A tryptophan sits on a helix among arginines, leucines and a glutamate, marking the site where an antibody Fv is modelled against a YueH-like protein from Bacillaceae.

Target sequence: MKTRKSVVDGHELKIFLHENKKEELVLIAIPELEWSYALTYEEISNDFALLTESRMKERGIDSHEAAGFALRLLQWIREM

Starting Fv: VH: EVTLKESGPALVKPTQTLTLTCTFSGFSLNNAAVYVGWIRQPPGKALEWLANILSSDTKYYNPSLKNRLTISKDTSKNQVVLTMTNMDPVDTATYYCARGELLAFDVWGQGTMVTVSS VL: DIQMTQSPSSLSASVGDRVTITCLASEDIDGELAWYQQKPGKAPKLLIYAADKLQSGVPSRFSGSGSGTDYTLTISSLQPEDFATYYCQQTVRTKTTFGGGTKVEIK

Structure prediction before any mutation:
Amino acid sequence: MKTRKSVVDGHELKIFLHENKKEELVLIAIPELEWSYALTYEEISNDFALLTESRMKERGIDSHEAAGFALRLLQWIREM
Amino acid sequence: EVTLKESGPALVKPTQTLTLTCTFSGFSLNNAAVYVGWIRQPPGKALEWLANILSSDTKYYNPSLKNRLTISKDTSKNQVVLTMTNMDPVDTATYYCARGELLAFDVWGQGTMVTVSS
Amino acid sequence: DIQMTQSPSSLSASVGDRVTITCLASEDIDGELAWYQQKPGKAPKLLIYAADKLQSGVPSRFSGSGSGTDYTLTISSLQPEDFATYYCQQTVRTKTTFGGGTKVEIK
């Protein structure tokens, strides 16, 4: 399991990532956003990026910074 | 095979608007993990990032140039377009488009030289 | 925005030498740094991403290291084809920035 930290629009986020290569999925948990997700490799797409961005906007994060974080989250997943 | 190619005028007069097109193949801007950026390099000088466009259509510009730059995409044509207004001789450079993936620009076009002179 | 400072601006070395290039970020970039090689008249080529991960097809004599603000590209045994200019890039912000470059000349 990997842990990342980020400050996005003044919000301190802790991101927990766990990859199961056999099941081809990544478990993601972001407590500050009250959000977790089991993402399949097939689901790594625009839909997941939009979902992430939408959740951040619900927490009052600026839309431009939310889009940047969604990309960064996907990049961390691929770095695993 | 992923490729990108820049096209546009080789010569531009001062005050004119430059329009550059990046035509790419082997990937699509409908994948949230990739983006396209523009980078320029004046002769004998360092690389300077200009702009990125994400698959979501979110756009990022170099703060020192943001009032002069516009980036757009046409996903159906596999094209990204950069427009830069009010060109000046100091803007003479090779202009590159490149694919962003894995936090870096992993594939670059060959570049196109743009000369700005009166 | 994040300033990237490369050093040295240029160096000369012999074939077989170990070469080290340094990149300093103005703030913590958490290992999100890329290294590029550019030969005269050519587009840059990605060597290293995420500070220490070798791009496919890049010779193993190239390695990256560092954390926080301090990053290093190392060429363990310089070859004649490694004559080039090297650039670092912070990849932590979507408004990305490049270092000023380091020119490596073969003696």

All structures and binding effects here are inferred by computation, not observed. Binder residues carry HC (heavy chain) or LC (light chain), and residues without either label belong to the target. Numbering runs sequentially along each chain, without an antibody numbering scheme. Each design is made from, and compared with, the best design so far.

## Design 1

HC p.Leu102Tyr enlarges a CDR-H3 leucine resting against Arg78. LC p.Val92Asp puts a charge in CDR-L3, where valine touches Arg72 and makes a backbone hydrogen bond to it. Would these mutations likely compromise the binder's hold?

Result: Yes, they likely would. No reliable bound arrangement emerges, so contacts cannot show which mutation is responsible. The starting design stays.

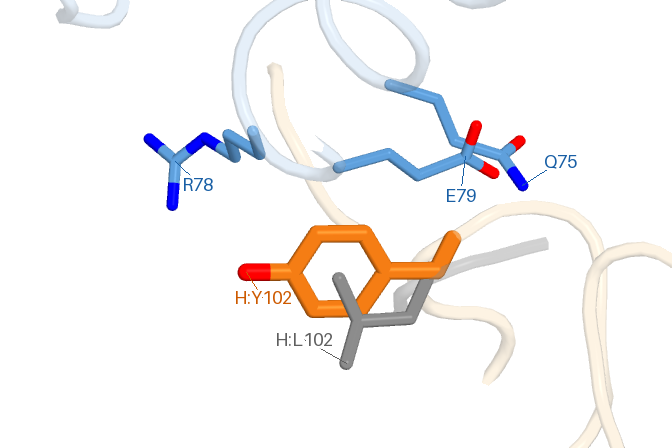
HC p.Leu102Tyr is shown with the old side chain gray, the new one orange, and target Gln75, Arg78 and Glu79 blue. Only one of the repeated predictions is pictured each time, with dashes for its possible hydrogen bonds; the description keeps to bonds found in a majority of the models.

## Design 2

LC p.Glu32Gln neutralizes a CDR-L1 glutamate that touches Arg72, hydrogen-bonds to Trp76 and lies near the like-charged Glu79. LC p.Val92Ile adds bulk beside Arg72. Is this predicted to be a worse binder?

Result: Yes, it is predicted to bind worse, with an uncertain placement. Losing a negative charge near Arg72 may outweigh any relief near Glu79, although the isoleucine could also be responsible.

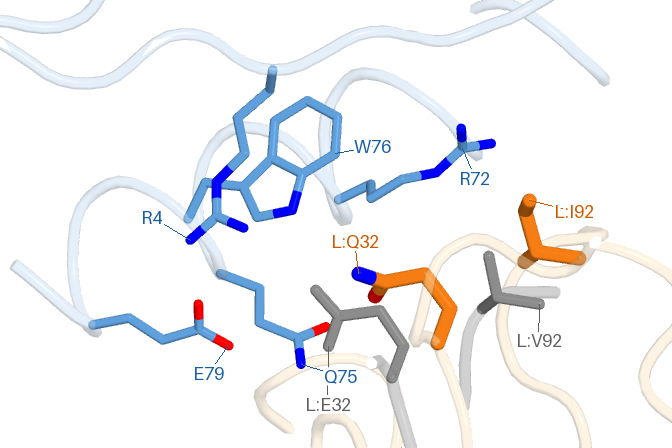
LC p.Glu32Gln and LC p.Val92Ile appear with target Arg72, Trp76 and Glu79.

## Design 3

In CDR-H2, HC p.Leu54Tyr replaces a leucine lying against Leu71, and HC p.Ser55Val replaces a serine that grazes Asn46. Is predicted binding diminished?

Result: Yes, predicted binding is diminished. Two larger side chains might crowd the loop, but the complex is too uncertain to confirm this.

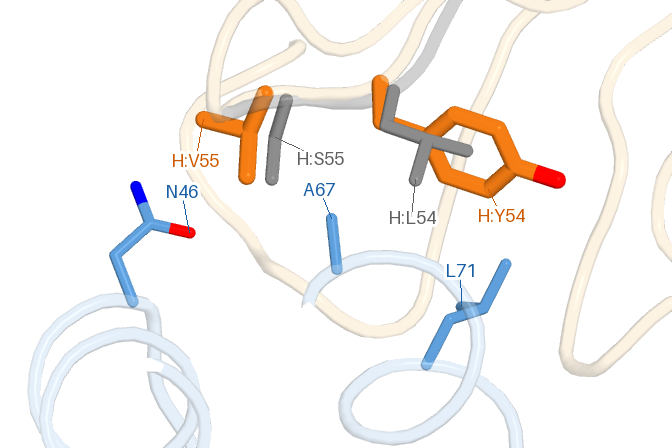
HC p.Leu54Tyr and HC p.Ser55Val are laid onto the earlier design's pose beside target Asn46, Ala67 and Leu71.

## Design 4

HC p.Asn30Gln lengthens a CDR-H1 residue with a backbone hydrogen bond to Asn46. HC p.Leu102Phe replaces the leucine against Arg78 with an aromatic residue. Is there any binding benefit?

Result: No predicted benefit, and no harm. HC Gln30 keeps the backbone bond. HC Phe102 contacts Arg78 and Glu79, and both it and HC Ala33 make backbone hydrogen bonds to Gln75, while LC Val92 loses its packing against Arg72. New contacts need not bring a net gain, and neither mutation is kept.

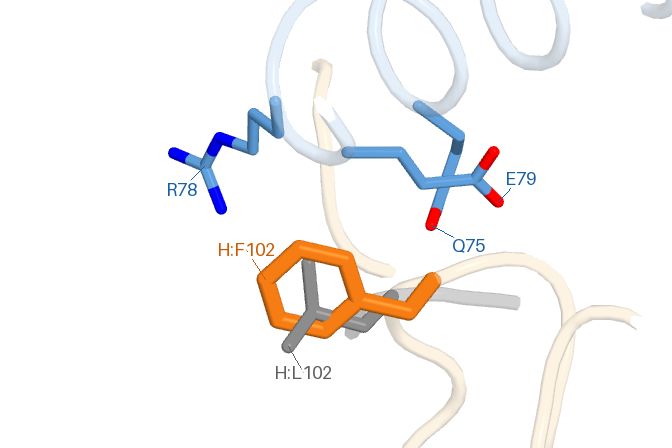
HC p.Leu102Phe is drawn with target Gln75, Arg78 and Glu79.

## Design 5

HC p.Ser55Lys puts a long, positive side chain where serine skims Asn46. LC p.Glu32Asp shortens the glutamate that meets Arg72 and Trp76. Would this pair likely loosen the binder's hold?

Result: Yes, the hold probably loosens. No dependable arrangement is found. Aspartate may fall short of its partners, or lysine may be unwelcome on an arginine-bearing surface.

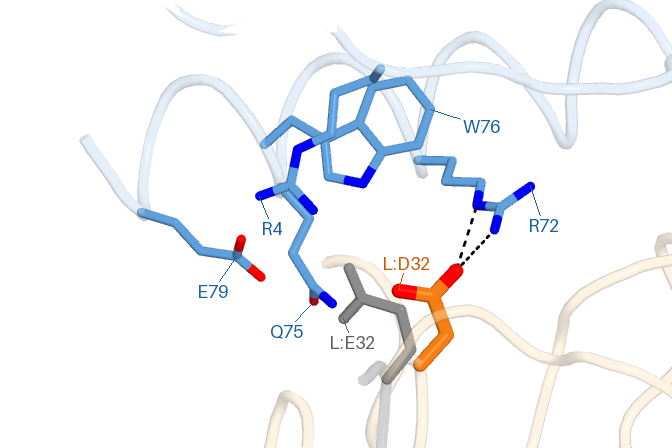
LC p.Glu32Asp appears near target Arg72, Trp76 and Glu79.

## Design 6

HC p.Glu101Asp shortens a CDR-H3 glutamate that lies against Arg78 and forms a salt bridge with it. Is the binder expected to be worse afterward?

Result: Yes, it is expected to bind worse, and its position on the target is unresolved. Since the charge is unchanged, glutamate's extra methylene probably helps place that charge well.

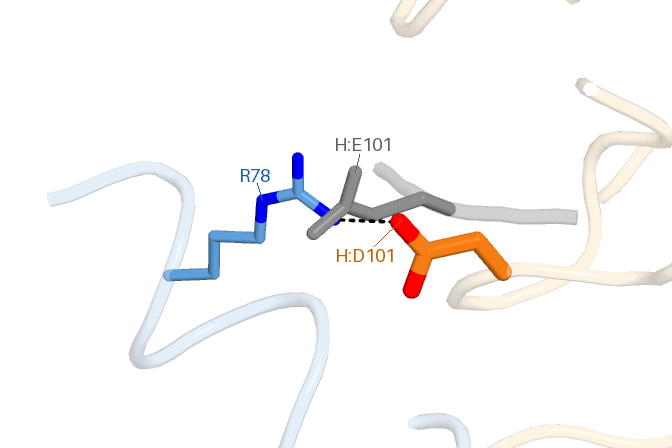
HC p.Glu101Asp is shown with target Arg78.

## Design 7

HC p.Asn30Glu and HC p.Asn31Asp add negative charges to CDR-H1. The first asparagine makes a backbone hydrogen bond to Asn46, which the second only brushes. Is modelled binding diminished?

Result: No, modelled binding is about the same. Both contacts persist, although LC Val92 no longer nestles against Arg72. A bond made through the backbone plausibly tolerates different side chains. Neither mutation is carried forward.

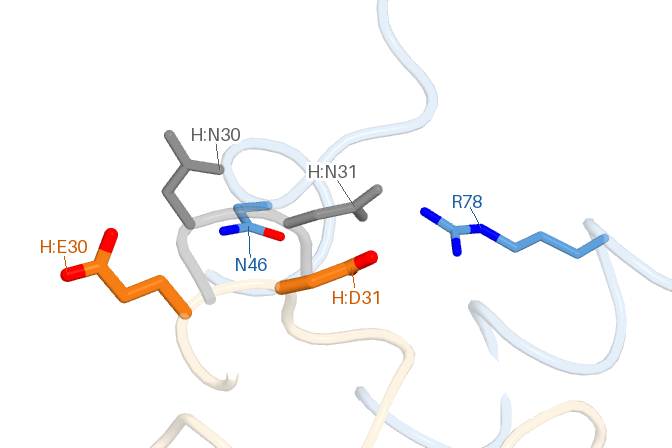
HC p.Asn30Glu and HC p.Asn31Asp appear with target Asn46 and Arg78.

## Design 8

HC p.Thr58Ile replaces a CDR-H2 threonine resting on His64 and Ala67. Does it bring any binding benefit?

Result: Yes, a predicted benefit, making this the best design so far. Isoleucine touches the same residues. It keeps threonine's branch at the beta carbon, next to the backbone, but trades the hydroxyl for an ethyl group, which probably fits better against the histidine ring and alanine methyl.

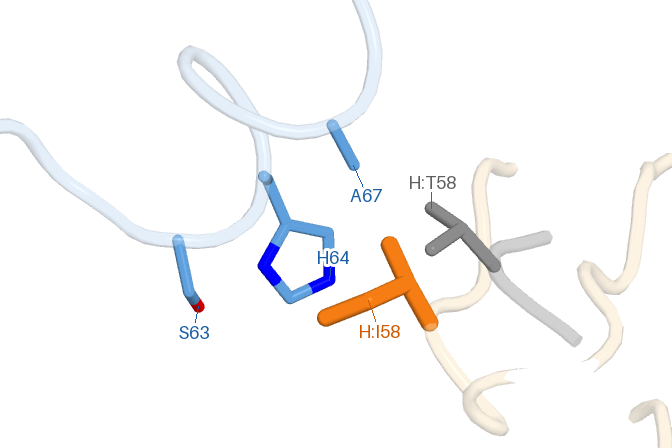
HC p.Thr58Ile is drawn beside target Ser63, His64 and Ala67.

## Design 9

HC p.Leu102His replaces a leucine now touching Leu74, Gln75 and Arg78. LC p.Arg93Pro replaces a CDR-L3 arginine with no consistent target contact. Would these mutations likely compromise the hold?

Result: Unlikely; the hold probably tightens, and both are carried forward. HC His102 touches and hydrogen-bonds to Gln75, while LC Pro93 meets Leu71. LC Glu32 gains a salt bridge to Arg72, losing its Trp76 bond and its closeness to Glu79. Proline may stiffen the loop while removing an unhelpful positive charge, but neither mutation can take sole credit.

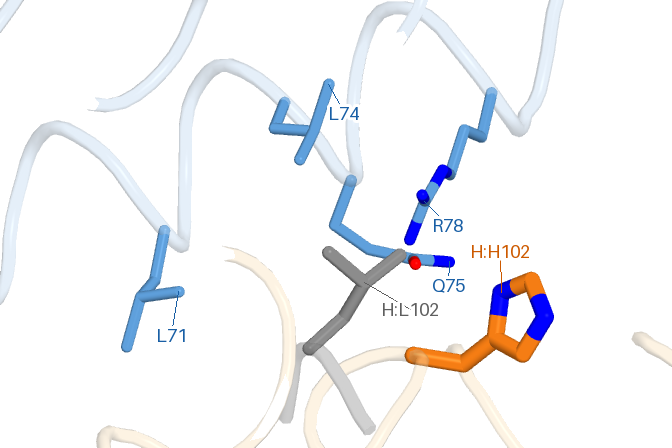
HC p.Leu102His appears with target Leu71, Leu74, Gln75 and Arg78.

## Design 10

HC p.Ile58Leu moves the branch of the side chain lying on His64 and Ala67. Is this predicted to be a worse binder than the best design so far?

Result: Yes, it is predicted to bind far worse, with no trustworthy placement. These isomers are similarly hydrophobic, so shape is the likely cause: leucine lacks the beta branch that threonine and isoleucine share.

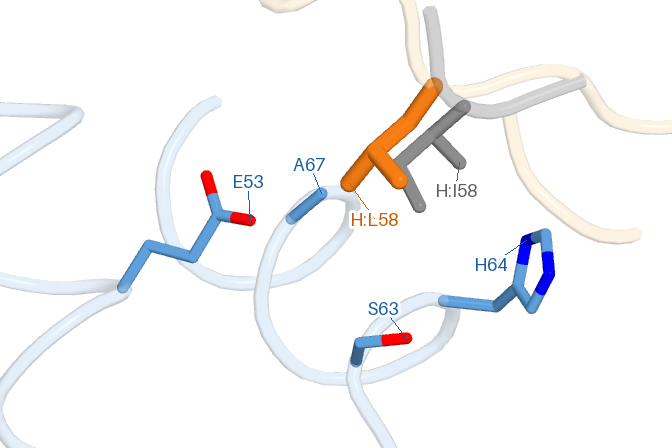
HC p.Ile58Leu is shown with target Glu53, Ser63, His64 and Ala67.

## Design 11

HC p.Ala104Asn adds an amide in CDR-H3, where alanine makes no lasting target contact. Is computed binding diminished in this variant?

Result: No, computed binding is essentially unchanged, and alanine stays. HC Asn104 hydrogen-bonds to Gln75, while HC His102 loses its own bond to Gln75 and settles against Leu74 and Arg78. The exchange may simply balance out.

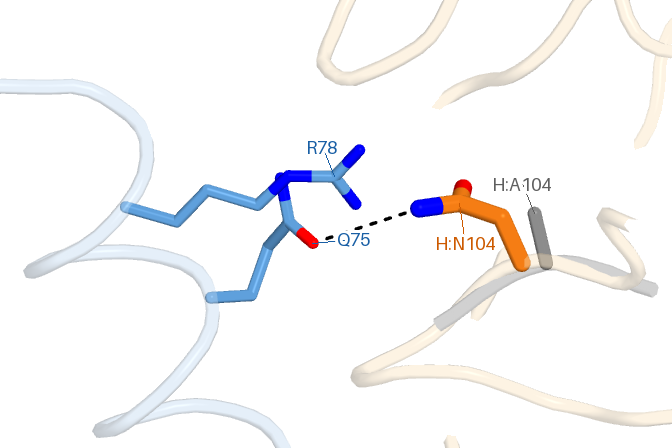
HC p.Ala104Asn is drawn near target Gln75 and Arg78.

## Design 12

LC p.Val92Asn makes the valine against Arg72 polar without charging it. Is there any binding benefit?

Result: Yes, a benefit is predicted, and the mutation is kept. Asparagine still lies against Arg72, which LC Pro93 now touches too. A neutral amide may help the loop settle beside the arginine, though no new hydrogen bond appears.

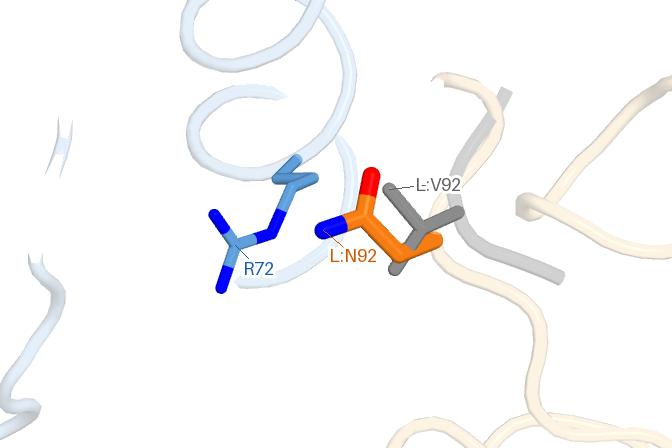
LC p.Val92Asn appears beside target Arg72.

## Design 13

HC p.Leu54Asn puts an amide where leucine now contacts Ala67 and Leu71. Would it likely compromise the binder's hold?

Result: Yes, it likely weakens the hold. Asparagine only grazes Ala67 and loses Leu71. This nonpolar patch probably needs a hydrocarbon partner, so leucine stays.

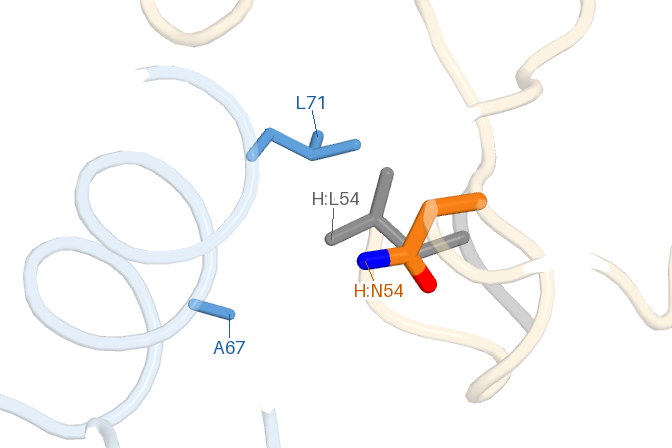
HC p.Leu54Asn is shown with target Ala67 and Leu71.

## Design 14

HC p.Ala104Asn returns, now with LC Asn92 in place. The alanine still has no regular target partner. Is the binder expected to be worse?

Result: No, it is expected to bind about the same, and alanine again stays. Asparagine merely brushes Gln75 and Arg78. HC His102 again trades its Gln75 bond for contact with Leu74 and Arg78. HC Ala32 gains a backbone hydrogen bond to Asn46, while HC Leu54 leaves Ala67. The shifts appear to cancel.

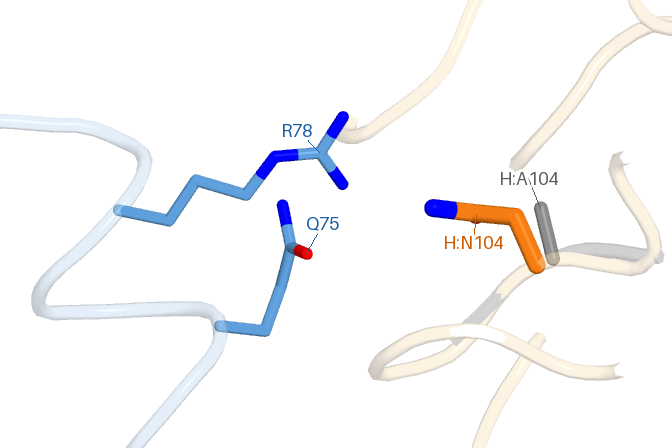
HC p.Ala104Asn appears with target Gln75 and Arg78.

## Design 15

LC p.Asp30Ile removes a CDR-L1 aspartate that holds Arg4 through a salt bridge and a backbone hydrogen bond. LC p.Glu32Arg reverses the charge of the glutamate that pairs with Arg72 and touches Trp76. Is predicted binding diminished?

Result: Yes, predicted binding is greatly diminished, and no convincing complex forms. Removing both acids and adding a positive charge probably turns attraction to the target's arginines into repulsion, though each mutation's share is unknown.

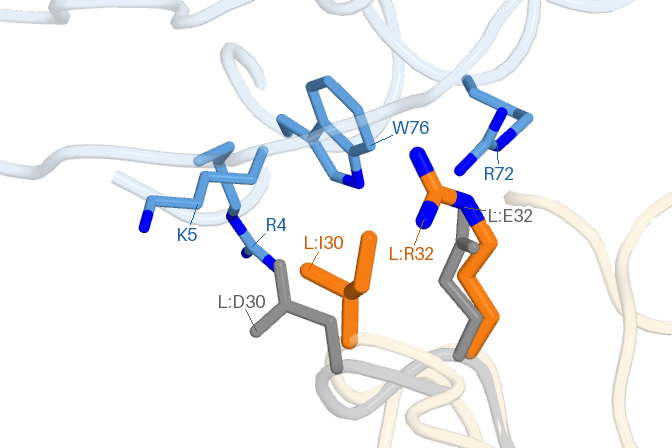
LC p.Asp30Ile and LC p.Glu32Arg are laid onto the earlier design's pose near target Arg4, Lys5, Arg72 and Trp76.

## Design 16

HC p.His102Leu restores leucine where histidine hydrogen-bonds to Gln75. LC p.Lys53Arg replaces a CDR-L2 lysine that scarcely reaches Glu79. Does the pair offer any binding benefit?

Result: Yes, a predicted benefit, and both are kept. HC Leu102 spreads across Leu74, Gln75 and Arg78. LC Arg53 lies against Glu79 and hydrogen-bonds to its backbone. HC Ala32 gains a backbone bond to Asn46, while HC Leu54 loses Ala67 and LC Pro93 loses Arg72. Broader packing and arginine's longer reach may both help, but their effects cannot be separated.

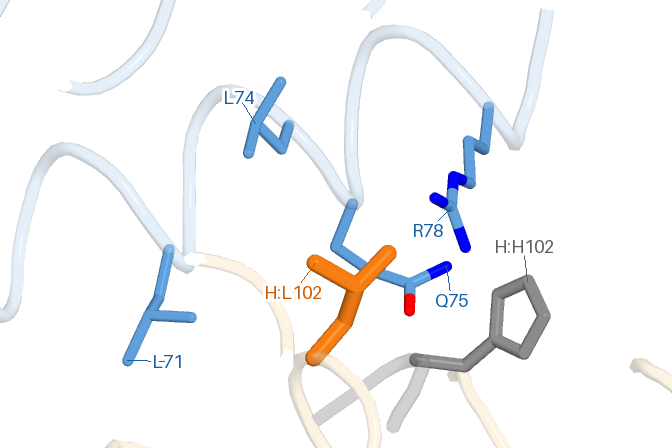
HC p.His102Leu is drawn with target Leu71, Leu74, Gln75 and Arg78.

## Design 17

HC p.Glu101Asp shortens the acid paired with Arg78. LC p.Asp30Tyr replaces the acid that binds Arg4 through a salt bridge and a backbone hydrogen bond. Would these mutations likely compromise the hold?

Result: Yes, likely severely. HC Asp101 keeps its salt bridge, but LC Tyr30 loses both links to Arg4 and only skims Lys5, Val7 and Arg72. New backbone bonds from HC Asn30 to Asn46 and HC Lys59 to His64 do not compensate. Losing Arg4 is a plausible cause, although HC p.Glu101Asp is also unfavorable alone in design 6.

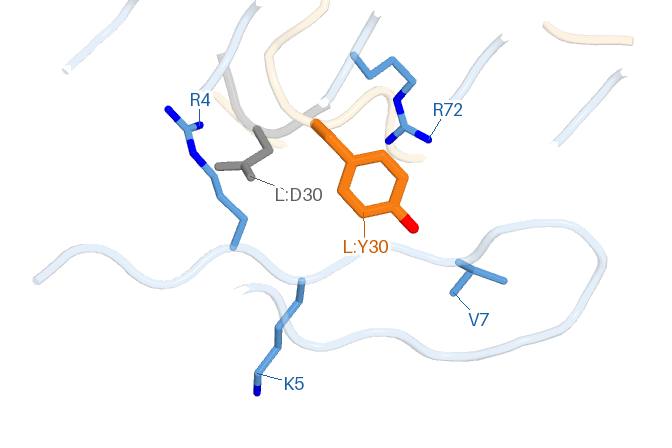
LC p.Asp30Tyr appears with target Arg4, Lys5, Val7 and Arg72.

## What the predictions favor

Design 16 is the best overall and is predicted to bind far better than the start. It carries HC p.Thr58Ile, LC p.Lys53Arg, LC p.Val92Asn and LC p.Arg93Pro, and its interface is modelled with confidence.

Final Fv: VH: EVTLKESGPALVKPTQTLTLTCTFSGFSLNNAAVYVGWIRQPPGKALEWLANILSSDIKYYNPSLKNRLTISKDTSKNQVVLTMTNMDPVDTATYYCARGELLAFDVWGQGTMVTVSS VL: DIQMTQSPSSLSASVGDRVTITCLASEDIDGELAWYQQKPGKAPKLLIYAADRLQSGVPSRFSGSGSGTDYTLTISSLQPEDFATYYCQQTNPTKTTFGGGTKVEIK

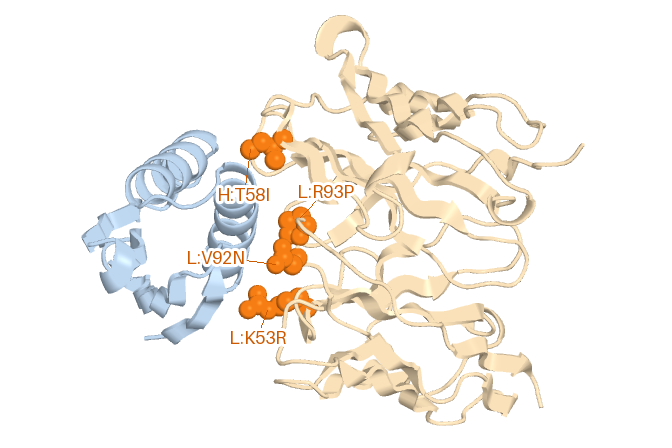
The whole final complex shows the target in pale blue, the binder in pale orange, and side chains that differ from the start as orange spheres.

The predictions favor nonpolar side chains along the target's helical face. Beta-branched HC Ile58 covers His64 and Ala67, while HC Tyr60 hydrogen-bonds to the backbone of His64 and Gly68. HC Tyr35, HC Leu54, HC Leu103 and LC Pro93 surround Leu71, and HC Leu102 spans Leu74, Gln75 and Arg78.

Around this core, they favor acids facing the target's arginines: LC Asp30 for Arg4, LC Glu32 for Arg72 and HC Glu101 for Arg78. Neutral, polar LC Asn92 is preferred to valine. LC Pro93 and LC Arg53, which reaches Glu79, are supported only as members of paired mutations.

The changes tried at HC Asn30, HC Asn31 and HC Ala104 offer no predicted gain. The predictions argue against moving the branch of HC Ile58, making HC Leu54 polar, shortening HC Glu101, or stripping CDR-L1 of its negative charges.